# Fitting a nanobody to a YopX family protein

How does a binder grip a surface that is partly oily and partly charged? This site, on a YopX family protein from Megamonas funiformis, sets strands bearing leucine, valine, tyrosine and glycine beside acidic loops and a glutamate-rich helix. Covering the nonpolar parts displaces water, and any polar group buried along the way needs a new partner.

Target sequence: MDKILFRAKEKKNNTWVYGSYIQKGDTHLILPKGQYRSKKIHLYTLGQYVTTDPYGHDVYEGDILNVDDEYLALVDFDNERRGFVLNSTTLNEPFEDSITEFYVGGNKYDNPELVEEIEKRE

Starting nanobody: EVQLVESGGGVVQPGGSLRLSCVASRIISDLLFMAWYRQTPGNQRDWLATIIGKRFTVYADSVKGRFTVSRDNAKNTVYLQMNSLRPEDTALYYCRDTLYDYWGQGTLVTVSS

This is the structural model for those sequences.
Amino acid sequence: MDKILFRAKEKKNNTWVYGSYIQKGDTHLILPKGQYRSKKIHLYTLGQYVTTDPYGHDVYEGDILNVDDEYLALVDFDNERRGFVLNSTTLNEPFEDSITEFYVGGNKYDNPELVEEIEKRE
Amino acid sequence: EVQLVESGGGVVQPGGSLRLSCVASRIISDLLFMAWYRQTPGNQRDWLATIIGKRFTVYADSVKGRFTVSRDNAKNTVYLQMNSLRPEDTALYYCRDTLYDYWGQGTLVTVSS
């Protein structure tokens, strides 16, 4: 059963917070697990929990994965497919939990250089 | 929680070589994405190279062909071999665990006559 979690960078200190997403008008917030105070966030960094990798690391929208020790891919949402996809230079494929060895190692917000490498291939 | 400690910096002439080391406080095989950065005063940290797993490596264009990143999991160490050094390579060099965003304190490399 998939958990319902979000992450985003807190406006106050630009660090990652994890929890429930709350929108109050134009204000966007995350309520961290086990806390009663919500945190104002940078909306453009908001991402939903997708799955957990084989090493026990939670994977979120915007994460960068190593796939089969062969290539890097970006975890993205595809509005046409209504689902999460792996994007690389040569691939745009539905995210499939059961088939591919993968692990998370960064994200597009903290590691823009790896996004450039994904985009430069070939 | 991980502590990263860089070493191997120093003064070298143009055209010379240095090998930087980054020692981790826990088993480095659990740190799958390890990267090197450098910084000059007043500037952002520049990414140089990332090693993913044992052998999957990516490099910034500015150092490709001159710098090589490697790891020795038995020693909990990631290396940056720097060859054909130039004065513009003078900087404070950092290693980083990109998943958890841990940084070392940096090691200074000075390339001058």

All structures and outcomes here come from computer prediction and may not reflect real binding.

Numbering runs sequentially along each chain rather than by an antibody scheme. Mutations are always in the binder, whose antigen-binding loops are called CDRs. Each variant is built on the reference, the best design so far, and is dropped unless it improves on it.

## p.Arg96His

Problem: Were the binder to carry p.Arg96His, how would it fare against the reference?

Solution: Likely far worse. Arg96 in CDR3 hydrogen-bonds to the backbone of target Asp110. With the shorter, mostly neutral histidine, the binder has no reliable modelled placement, so we cannot tell whether the missing arginine or the new ring is responsible.

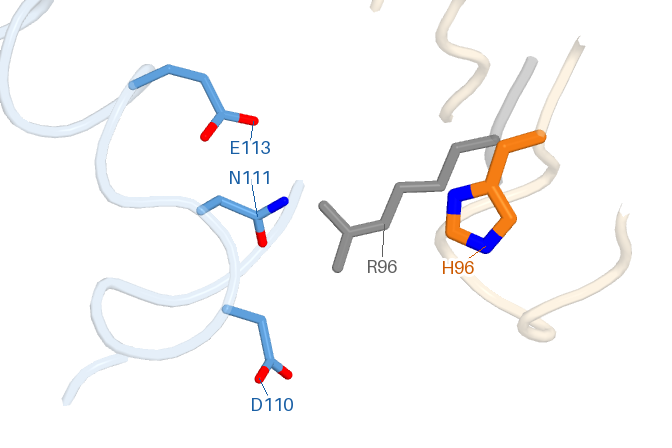
p.Arg96His near target Asp110, Asn111 and Glu113, with the old side chain gray, the new one orange and target residues blue. Dashes in these pictures mark polar contacts in a single prediction; the discussion ignores those that don't recur across predictions.

## p.Tyr59His

Problem: Characterise the effect of p.Tyr59His on binding.

Solution: Unfavourable: binding is predicted to suffer. Tyr59 in CDR2 only grazes target Glu117, yet histidine leaves the docking uncertain. So faint a contact does not explain the loss.

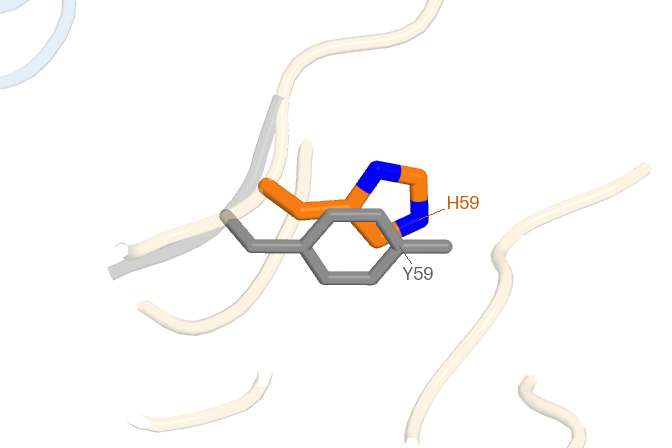
p.Tyr59His, with no target residue near enough to draw.

## p.Leu32Lys, p.Val58Ala and p.Thr98Asn

Problem: In short, what should we expect from p.Leu32Lys, p.Val58Ala and p.Thr98Asn together?

Solution: They are expected to diminish binding. Leu32 in CDR1 rests against target Tyr55 and Tyr103, Val58 in CDR2 meets target Glu117, and Thr98 in CDR3 hydrogen-bonds to the backbone of target Gly105. The variant has no dependable pose. Added charge, lost bulk or altered bonding geometry could each contribute.

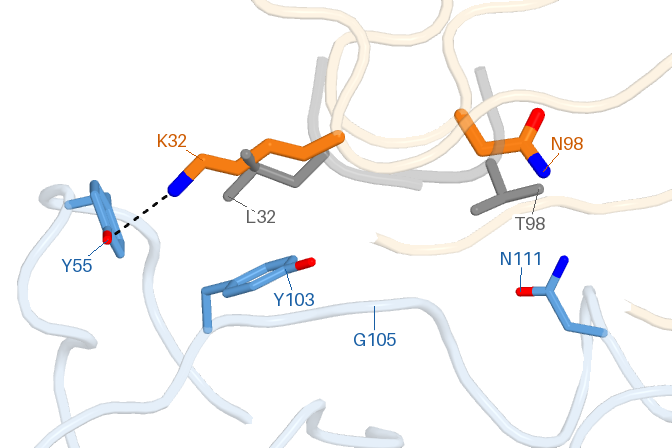
p.Leu32Lys and p.Thr98Asn with target Tyr55, Tyr103 and Gly105.

## p.Phe56Tyr

Problem: How would a binder carrying p.Phe56Tyr compare with the reference?

Solution: Likely much worse. Phe56 in CDR2 lies along target Glu70, Tyr71 and Leu72. Tyrosine adds just a hydroxyl, but the complex no longer takes a clear shape. The hydroxyl may lack room or a bonding partner.

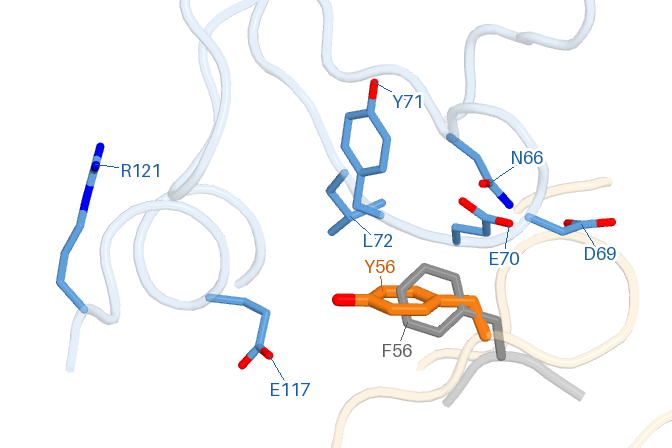
p.Phe56Tyr beside target Glu70, Tyr71 and Leu72.

## p.Phe33Met, p.Gly53Ala and p.Thr98Lys

Problem: Characterise the combined effect of p.Phe33Met, p.Gly53Ala and p.Thr98Lys.

Solution: Strongly unfavourable, by prediction. Phe33 in CDR1 covers target Asn66, Leu72, Tyr103, Gly105 and Leu114, while Gly53 in CDR2 skims target Tyr103. The variant removes that ring, restricts the backbone at 53 and replaces Thr98, the partner of target Gly105, with a long cation. No trustworthy pose emerges, and the causes cannot be separated.

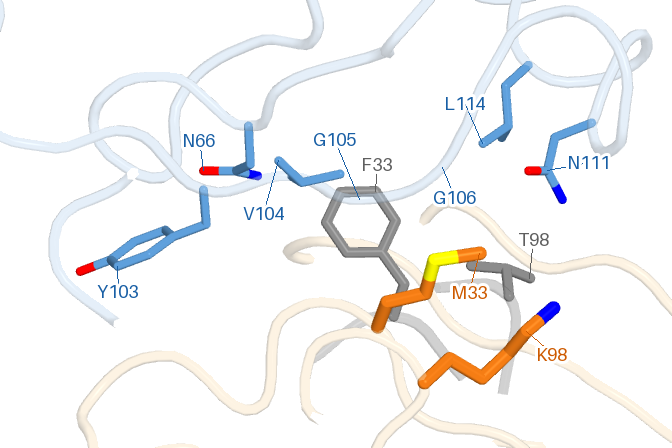
p.Phe33Met and p.Thr98Lys with target Asn66, Tyr103, Gly105 and Leu114.

## p.Phe33Leu

Problem: Briefly, what is the expected effect of p.Phe33Leu?

Solution: It is expected to diminish binding sharply. Leucine keeps the position nonpolar, but the binder's placement becomes doubtful. A smaller, branched side chain probably cannot cover the stretch from target Leu72 across Gly105 as a flat ring does.

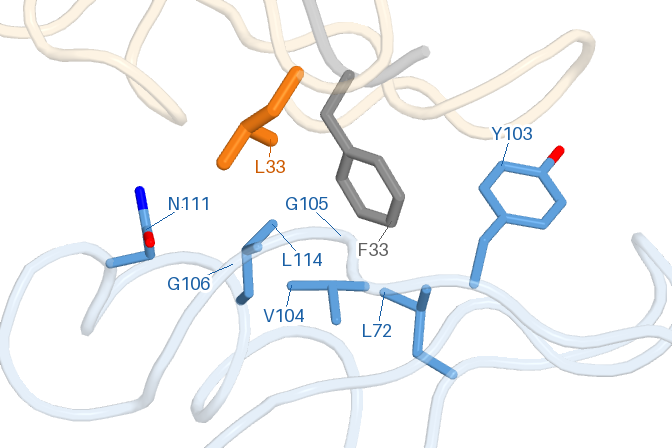
p.Phe33Leu among target Leu72, Tyr103, Gly105 and Leu114.

## p.Phe33Lys

Problem: Were the binder to carry p.Phe33Lys, how would it fare?

Solution: Likely far worse than the reference. Lysine brings charge to the largely nonpolar patch that Phe33 covers, and the docking is unresolved. Methionine, leucine and lysine all lack the ring, suggesting that its shape matters.

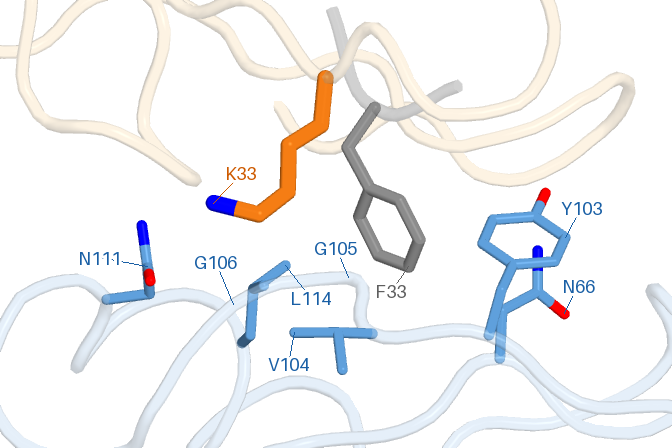
p.Phe33Lys among target Asn66, Tyr103, Gly105 and Leu114.

## p.Gly53Asp

Problem: Characterise the effect of p.Gly53Asp.

Solution: Very unfavourable: predicted binding drops steeply. Gly53 makes only glancing contact with target Tyr103, and aspartate yields no credible pose. The loop may need glycine's small size or backbone freedom, and nearby target Asp69 could repel an acid.

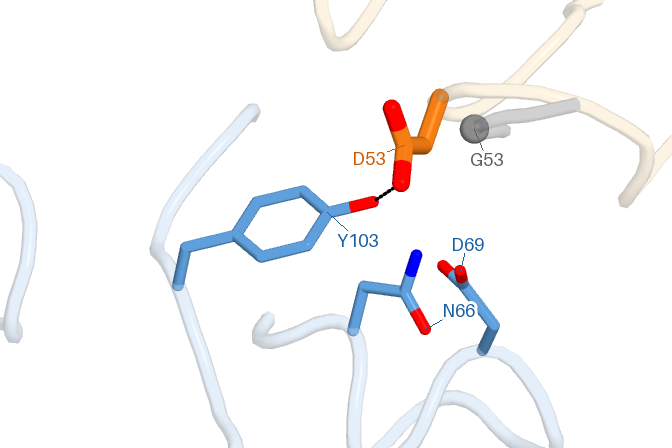
p.Gly53Asp near target Asn66, Asp69 and Tyr103.

## p.Leu32Ile

Problem: What should p.Leu32Ile do to binding?

Solution: It is expected to weaken it greatly. Leucine sits against target Tyr55 and Tyr103, whereas its isomer leaves the binder without a settled position. Isoleucine branches closer to the backbone, which may disturb CDR1.

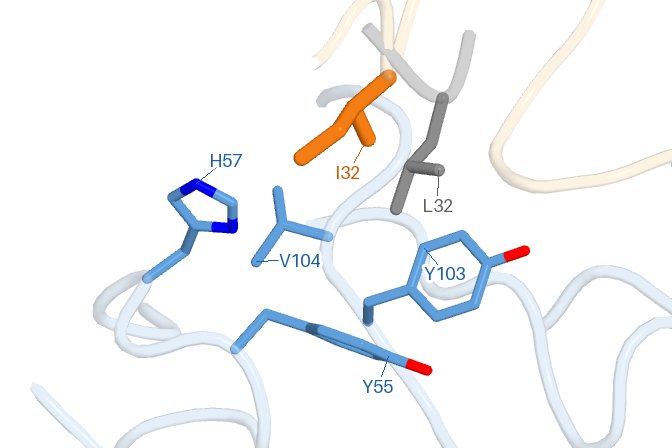
p.Leu32Ile beside target Tyr55 and Tyr103.

## p.Leu99Asn

Problem: How would a binder with p.Leu99Asn fare against the reference?

Solution: Likely much worse. Leu99 in CDR3 nestles against target His57, Val104 and Gly105, and its backbone hydrogen-bonds to that of Gly105. Asparagine could in principle keep the bond, yet no firm pose results. This spot probably needs more nonpolar surface than a small amide offers.

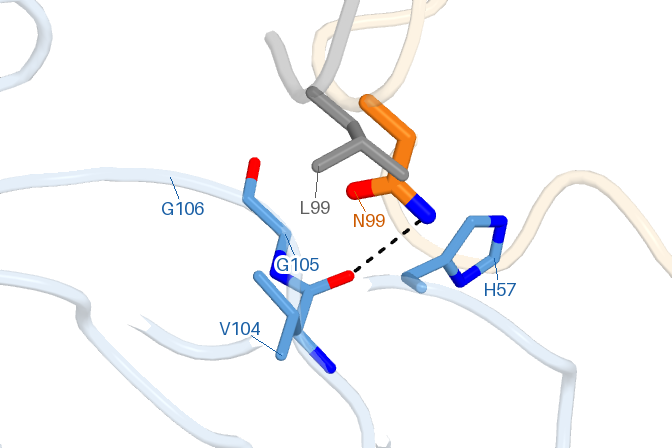
p.Leu99Asn with target His57, Val104 and Gly105.

## p.Ile52Met, p.Val58Ala and p.Thr98Ala

Problem: Characterise the joint effect of p.Ile52Met, p.Val58Ala and p.Thr98Ala.

Solution: Strongly unfavourable in the model. Ile52 in CDR2 contacts target Asn66, Leu72 and Tyr103, and methionine is more flexible. The alanines shorten the side chain facing target Glu117 and remove the hydroxyl bonded to target Gly105. The docking becomes unreliable, with no single mutation identifiable as the cause.

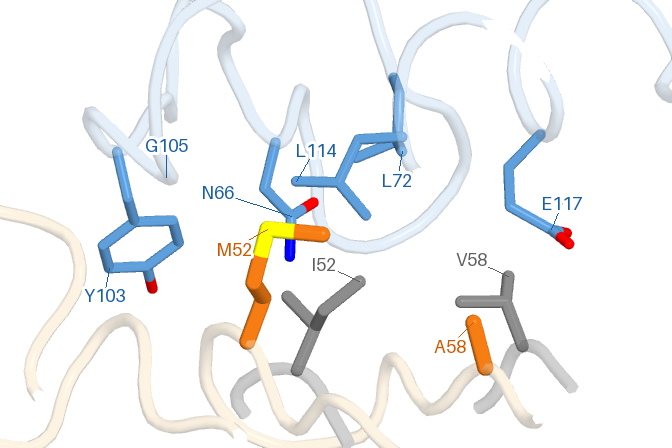
p.Ile52Met and p.Val58Ala with target Asn66, Leu72, Tyr103 and Glu117.

## p.Leu31Phe, p.Arg96Asn and p.Leu99Tyr

Problem: Briefly, what do you expect of p.Leu31Phe, p.Arg96Asn and p.Leu99Tyr together?

Solution: They are expected to enhance binding, and this variant becomes the reference. Leu31 in CDR1 has no lasting contact, but Phe31 reaches target Tyr55 and Tyr103. Tyr99 keeps leucine's contacts and its backbone bond to target Gly105. Asn96 gives up the bond to target Asp110, which is therefore dispensable here.

Binder Trp47, Ile52 and Phe56 lose touch with target Glu117, Tyr103 and Glu70, respectively. The added aromatic surface may outweigh these losses, though no mutation can be credited alone.

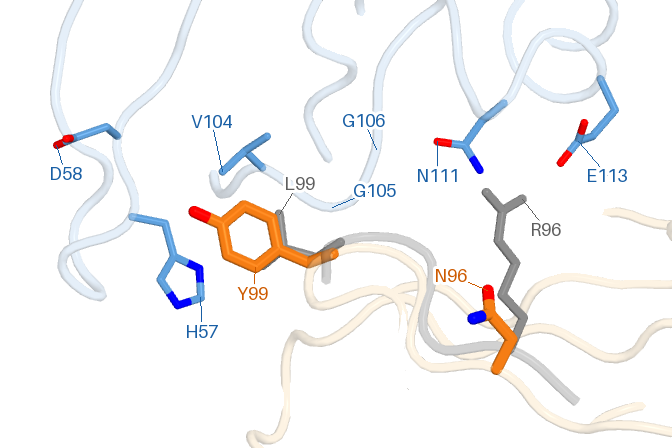
p.Leu99Tyr and p.Arg96Asn with target His57, Val104, Gly105 and Asn111.

## p.Leu32Met

Problem: Were the binder now to carry p.Leu32Met, how would it fare?

Solution: Likely better, so it becomes the reference. Leu32 by now only brushes target Tyr103, while methionine settles against it. Neighbouring Phe31 gains contact with target Asn66 and Asp68, plus a hydrogen bond from its backbone to Asn66. An unbranched, uncharged chain may let CDR1 seat more comfortably than leucine or isoleucine does.

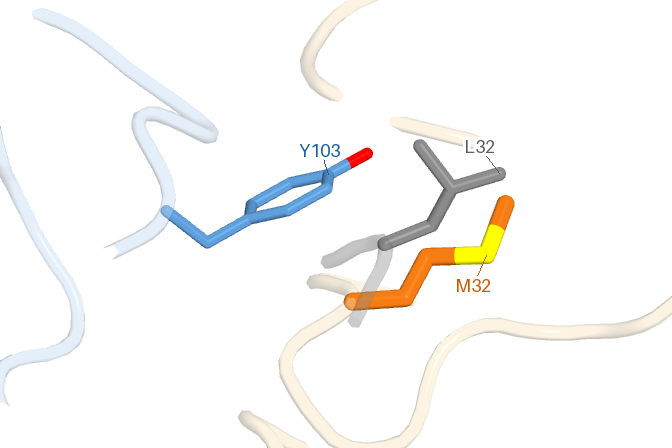
p.Leu32Met beside target Tyr103.

## p.Phe31Asn, p.Met32Leu and p.Lys54Arg

Problem: Characterise the effect of combining p.Phe31Asn, p.Met32Leu and p.Lys54Arg.

Solution: Unfavourable: binding is predicted to suffer. Phe31 spans target Asn66, Asp68, Asp69, Glu101 and Tyr103, whereas Asn31 meets only target Tyr55 and Tyr103 and loses the backbone bond. Leu32 drifts off target Tyr103, and binder Phe33 off target Ile64. In CDR2, Arg54 preserves lysine's backbone bond to target Asp69, so the CDR1 mutations seem the likelier cause.

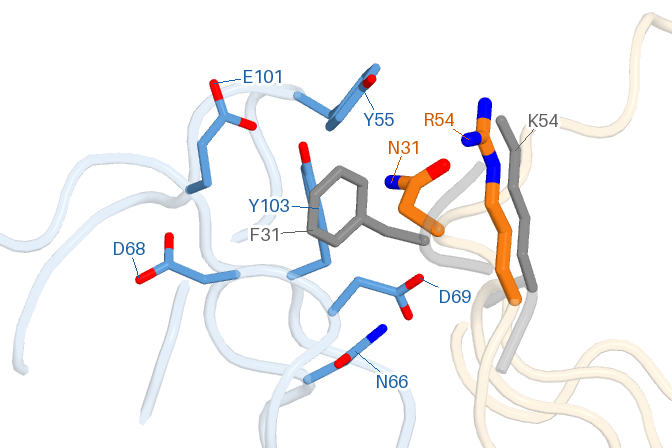
p.Phe31Asn and p.Lys54Arg with target Tyr55, Asn66, Asp69 and Tyr103.

## p.Ile52Pro

Problem: In short, what is the expected effect of p.Ile52Pro?

Solution: It is expected to enhance binding, and the variant becomes the reference. Proline keeps isoleucine's contacts with target Asn66 and Leu72 and adds a backbone hydrogen bond to Asn66, as Phe31 lets go of target Asn66 and Asp68. The backbone of binder Arg55 now bonds to target Asp69, and framework Trp47 gains target Leu114 and Glu117. Proline's ring may hold CDR2 in a shape suited to this surface.

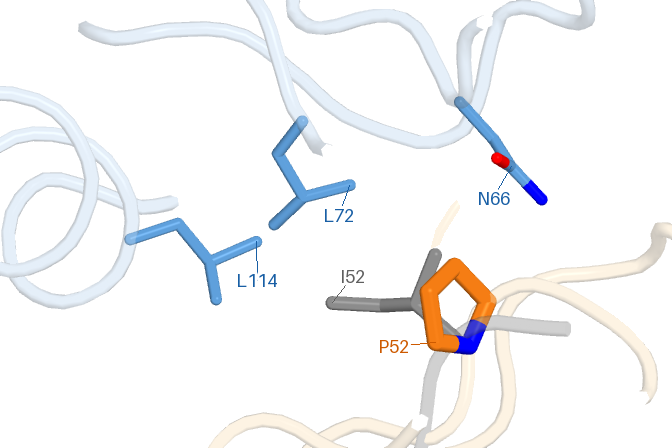
p.Ile52Pro with target Asn66, Leu72 and Leu114.

## p.Phe31Tyr, p.Gly53Glu and p.Arg55Tyr

Problem: How would a binder carrying p.Phe31Tyr, p.Gly53Glu and p.Arg55Tyr compare with the reference?

Solution: Likely far worse. Binder Arg55 hydrogen-bonds to target Asp69 and forms a salt bridge with target Glu70, but its replacement makes no steady contact. Glu53 puts a negative charge against target Asp69, which glycine scarcely approaches. Tyr31 stays on target Tyr55 and Tyr103 but loses Asp69 and the backbone bond to Tyr55.

Binder Pro52 and Lys54 also lose their backbone bonds, and gains elsewhere, such as a bond from binder Asp30 to target Tyr103, do not compensate. Making CDR2 more negative beside an acidic loop is a plausible cause, though it is not isolated.

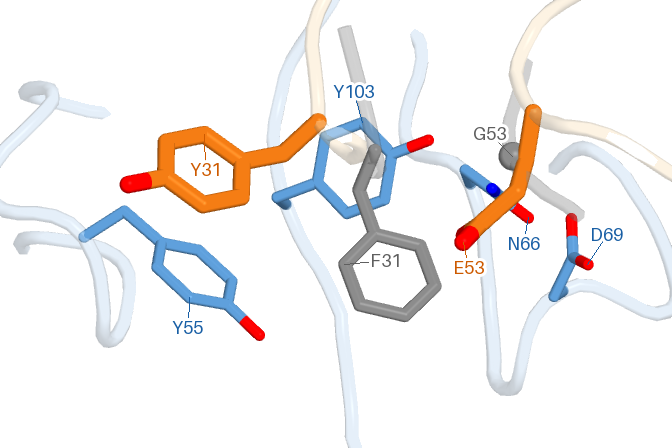
p.Phe31Tyr and p.Gly53Glu with target Tyr55, Asn66, Asp69 and Tyr103.

## p.Ser29Arg

Problem: Characterise the effect of p.Ser29Arg.

Solution: Neutral: predicted binding is about the same, and the reference keeps serine. Either side chain at this CDR1 position leans on target Tyr55. Arginine finds no salt bridge, so its charge apparently adds little.

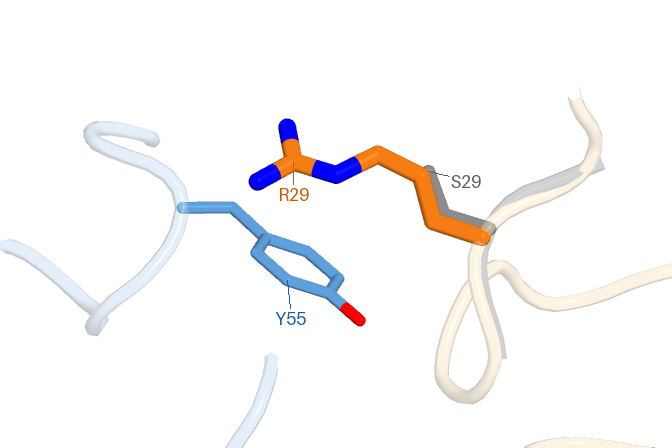
p.Ser29Arg beside target Tyr55.

## p.Pro52Ser, p.Arg55Asn and p.Val58Met

Problem: Briefly, what should we expect from p.Pro52Ser, p.Arg55Asn and p.Val58Met together?

Solution: They are expected to diminish binding greatly. Ser52 hydrogen-bonds to target Asn66 but lacks proline's close fit against Asn66 and Leu72. Asn55 hardly reaches target Asp69, forfeiting arginine's hydrogen bonds and salt bridge. Met58 adds target Leu114 to valine's contacts with Leu72 and Glu117, but binder Trp47 loses Leu114 and CDR1 loosens. CDR2 probably gives up more than it gains, although the mutations cannot be weighed separately.

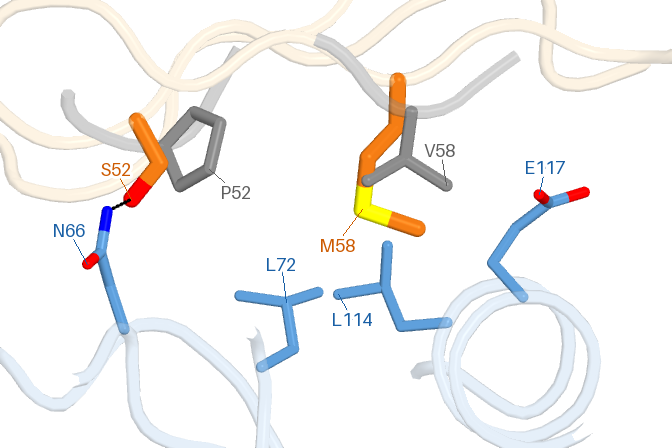
p.Val58Met and p.Pro52Ser with target Asn66, Leu72, Leu114 and Glu117.

## What this target wants from a binder

The best design carries p.Leu31Phe, p.Leu32Met, p.Ile52Pro, p.Arg96Asn and p.Leu99Tyr. It is predicted to bind far better than the starting nanobody, with a confidently modelled interface.

Final sequence: EVQLVESGGGVVQPGGSLRLSCVASRIISDFMFMAWYRQTPGNQRDWLATIPGKRFTVYADSVKGRFTVSRDNAKNTVYLQMNSLRPEDTALYYCNDTYYDYWGQGTLVTVSS

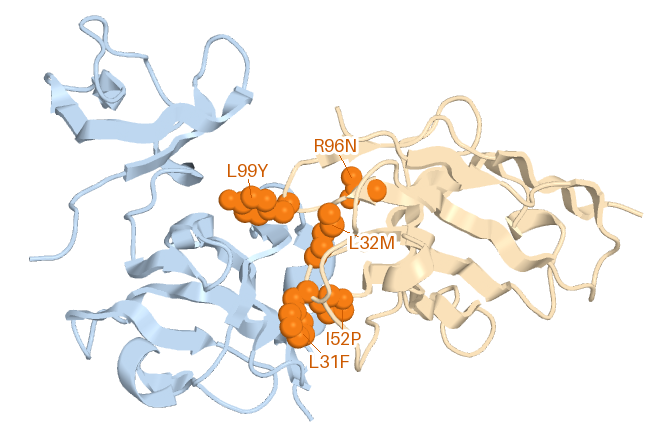
The whole final complex, with the target pale blue, the binder pale orange and side chains that differ from the start as orange spheres.

The predictions favor aromatic cover for the target's strands: binder Phe33 over target Asn66, Leu72 and Gly105, and binder Phe56 along target Glu70 to Leu72. Binder Phe31, against target Tyr55 and Tyr103, and binder Tyr99, against target His57, Val104 and Gly105, fit this pattern, though they arrive together. Binder Tyr100 hydrogen-bonds to target His57, while binder Trp47, Thr50 and Val58 meet the target's helix.

They also favor residues that seem to shape the binder's loops: proline at 52, glycine at 53 and methionine at 32, although Met32 is not among the final design's steady contacts. Backbone hydrogen bonds reach target Tyr55, Asn66, Asp69 and Gly105. Charges find partners in binder Arg55 with target Glu70 and binder Asp61 with target Lys120, while binder position 29 accepts serine or arginine.

The predictions argue against removing the binder's ring at 33, an acid at 53, a small polar residue at 99, histidine at 59 or 96, and combinations that sacrifice Arg55. Even near matches, such as isoleucine at 32 or tyrosine at 56, fare much worse in the starting design, so exact shape appears to matter as much as chemical class.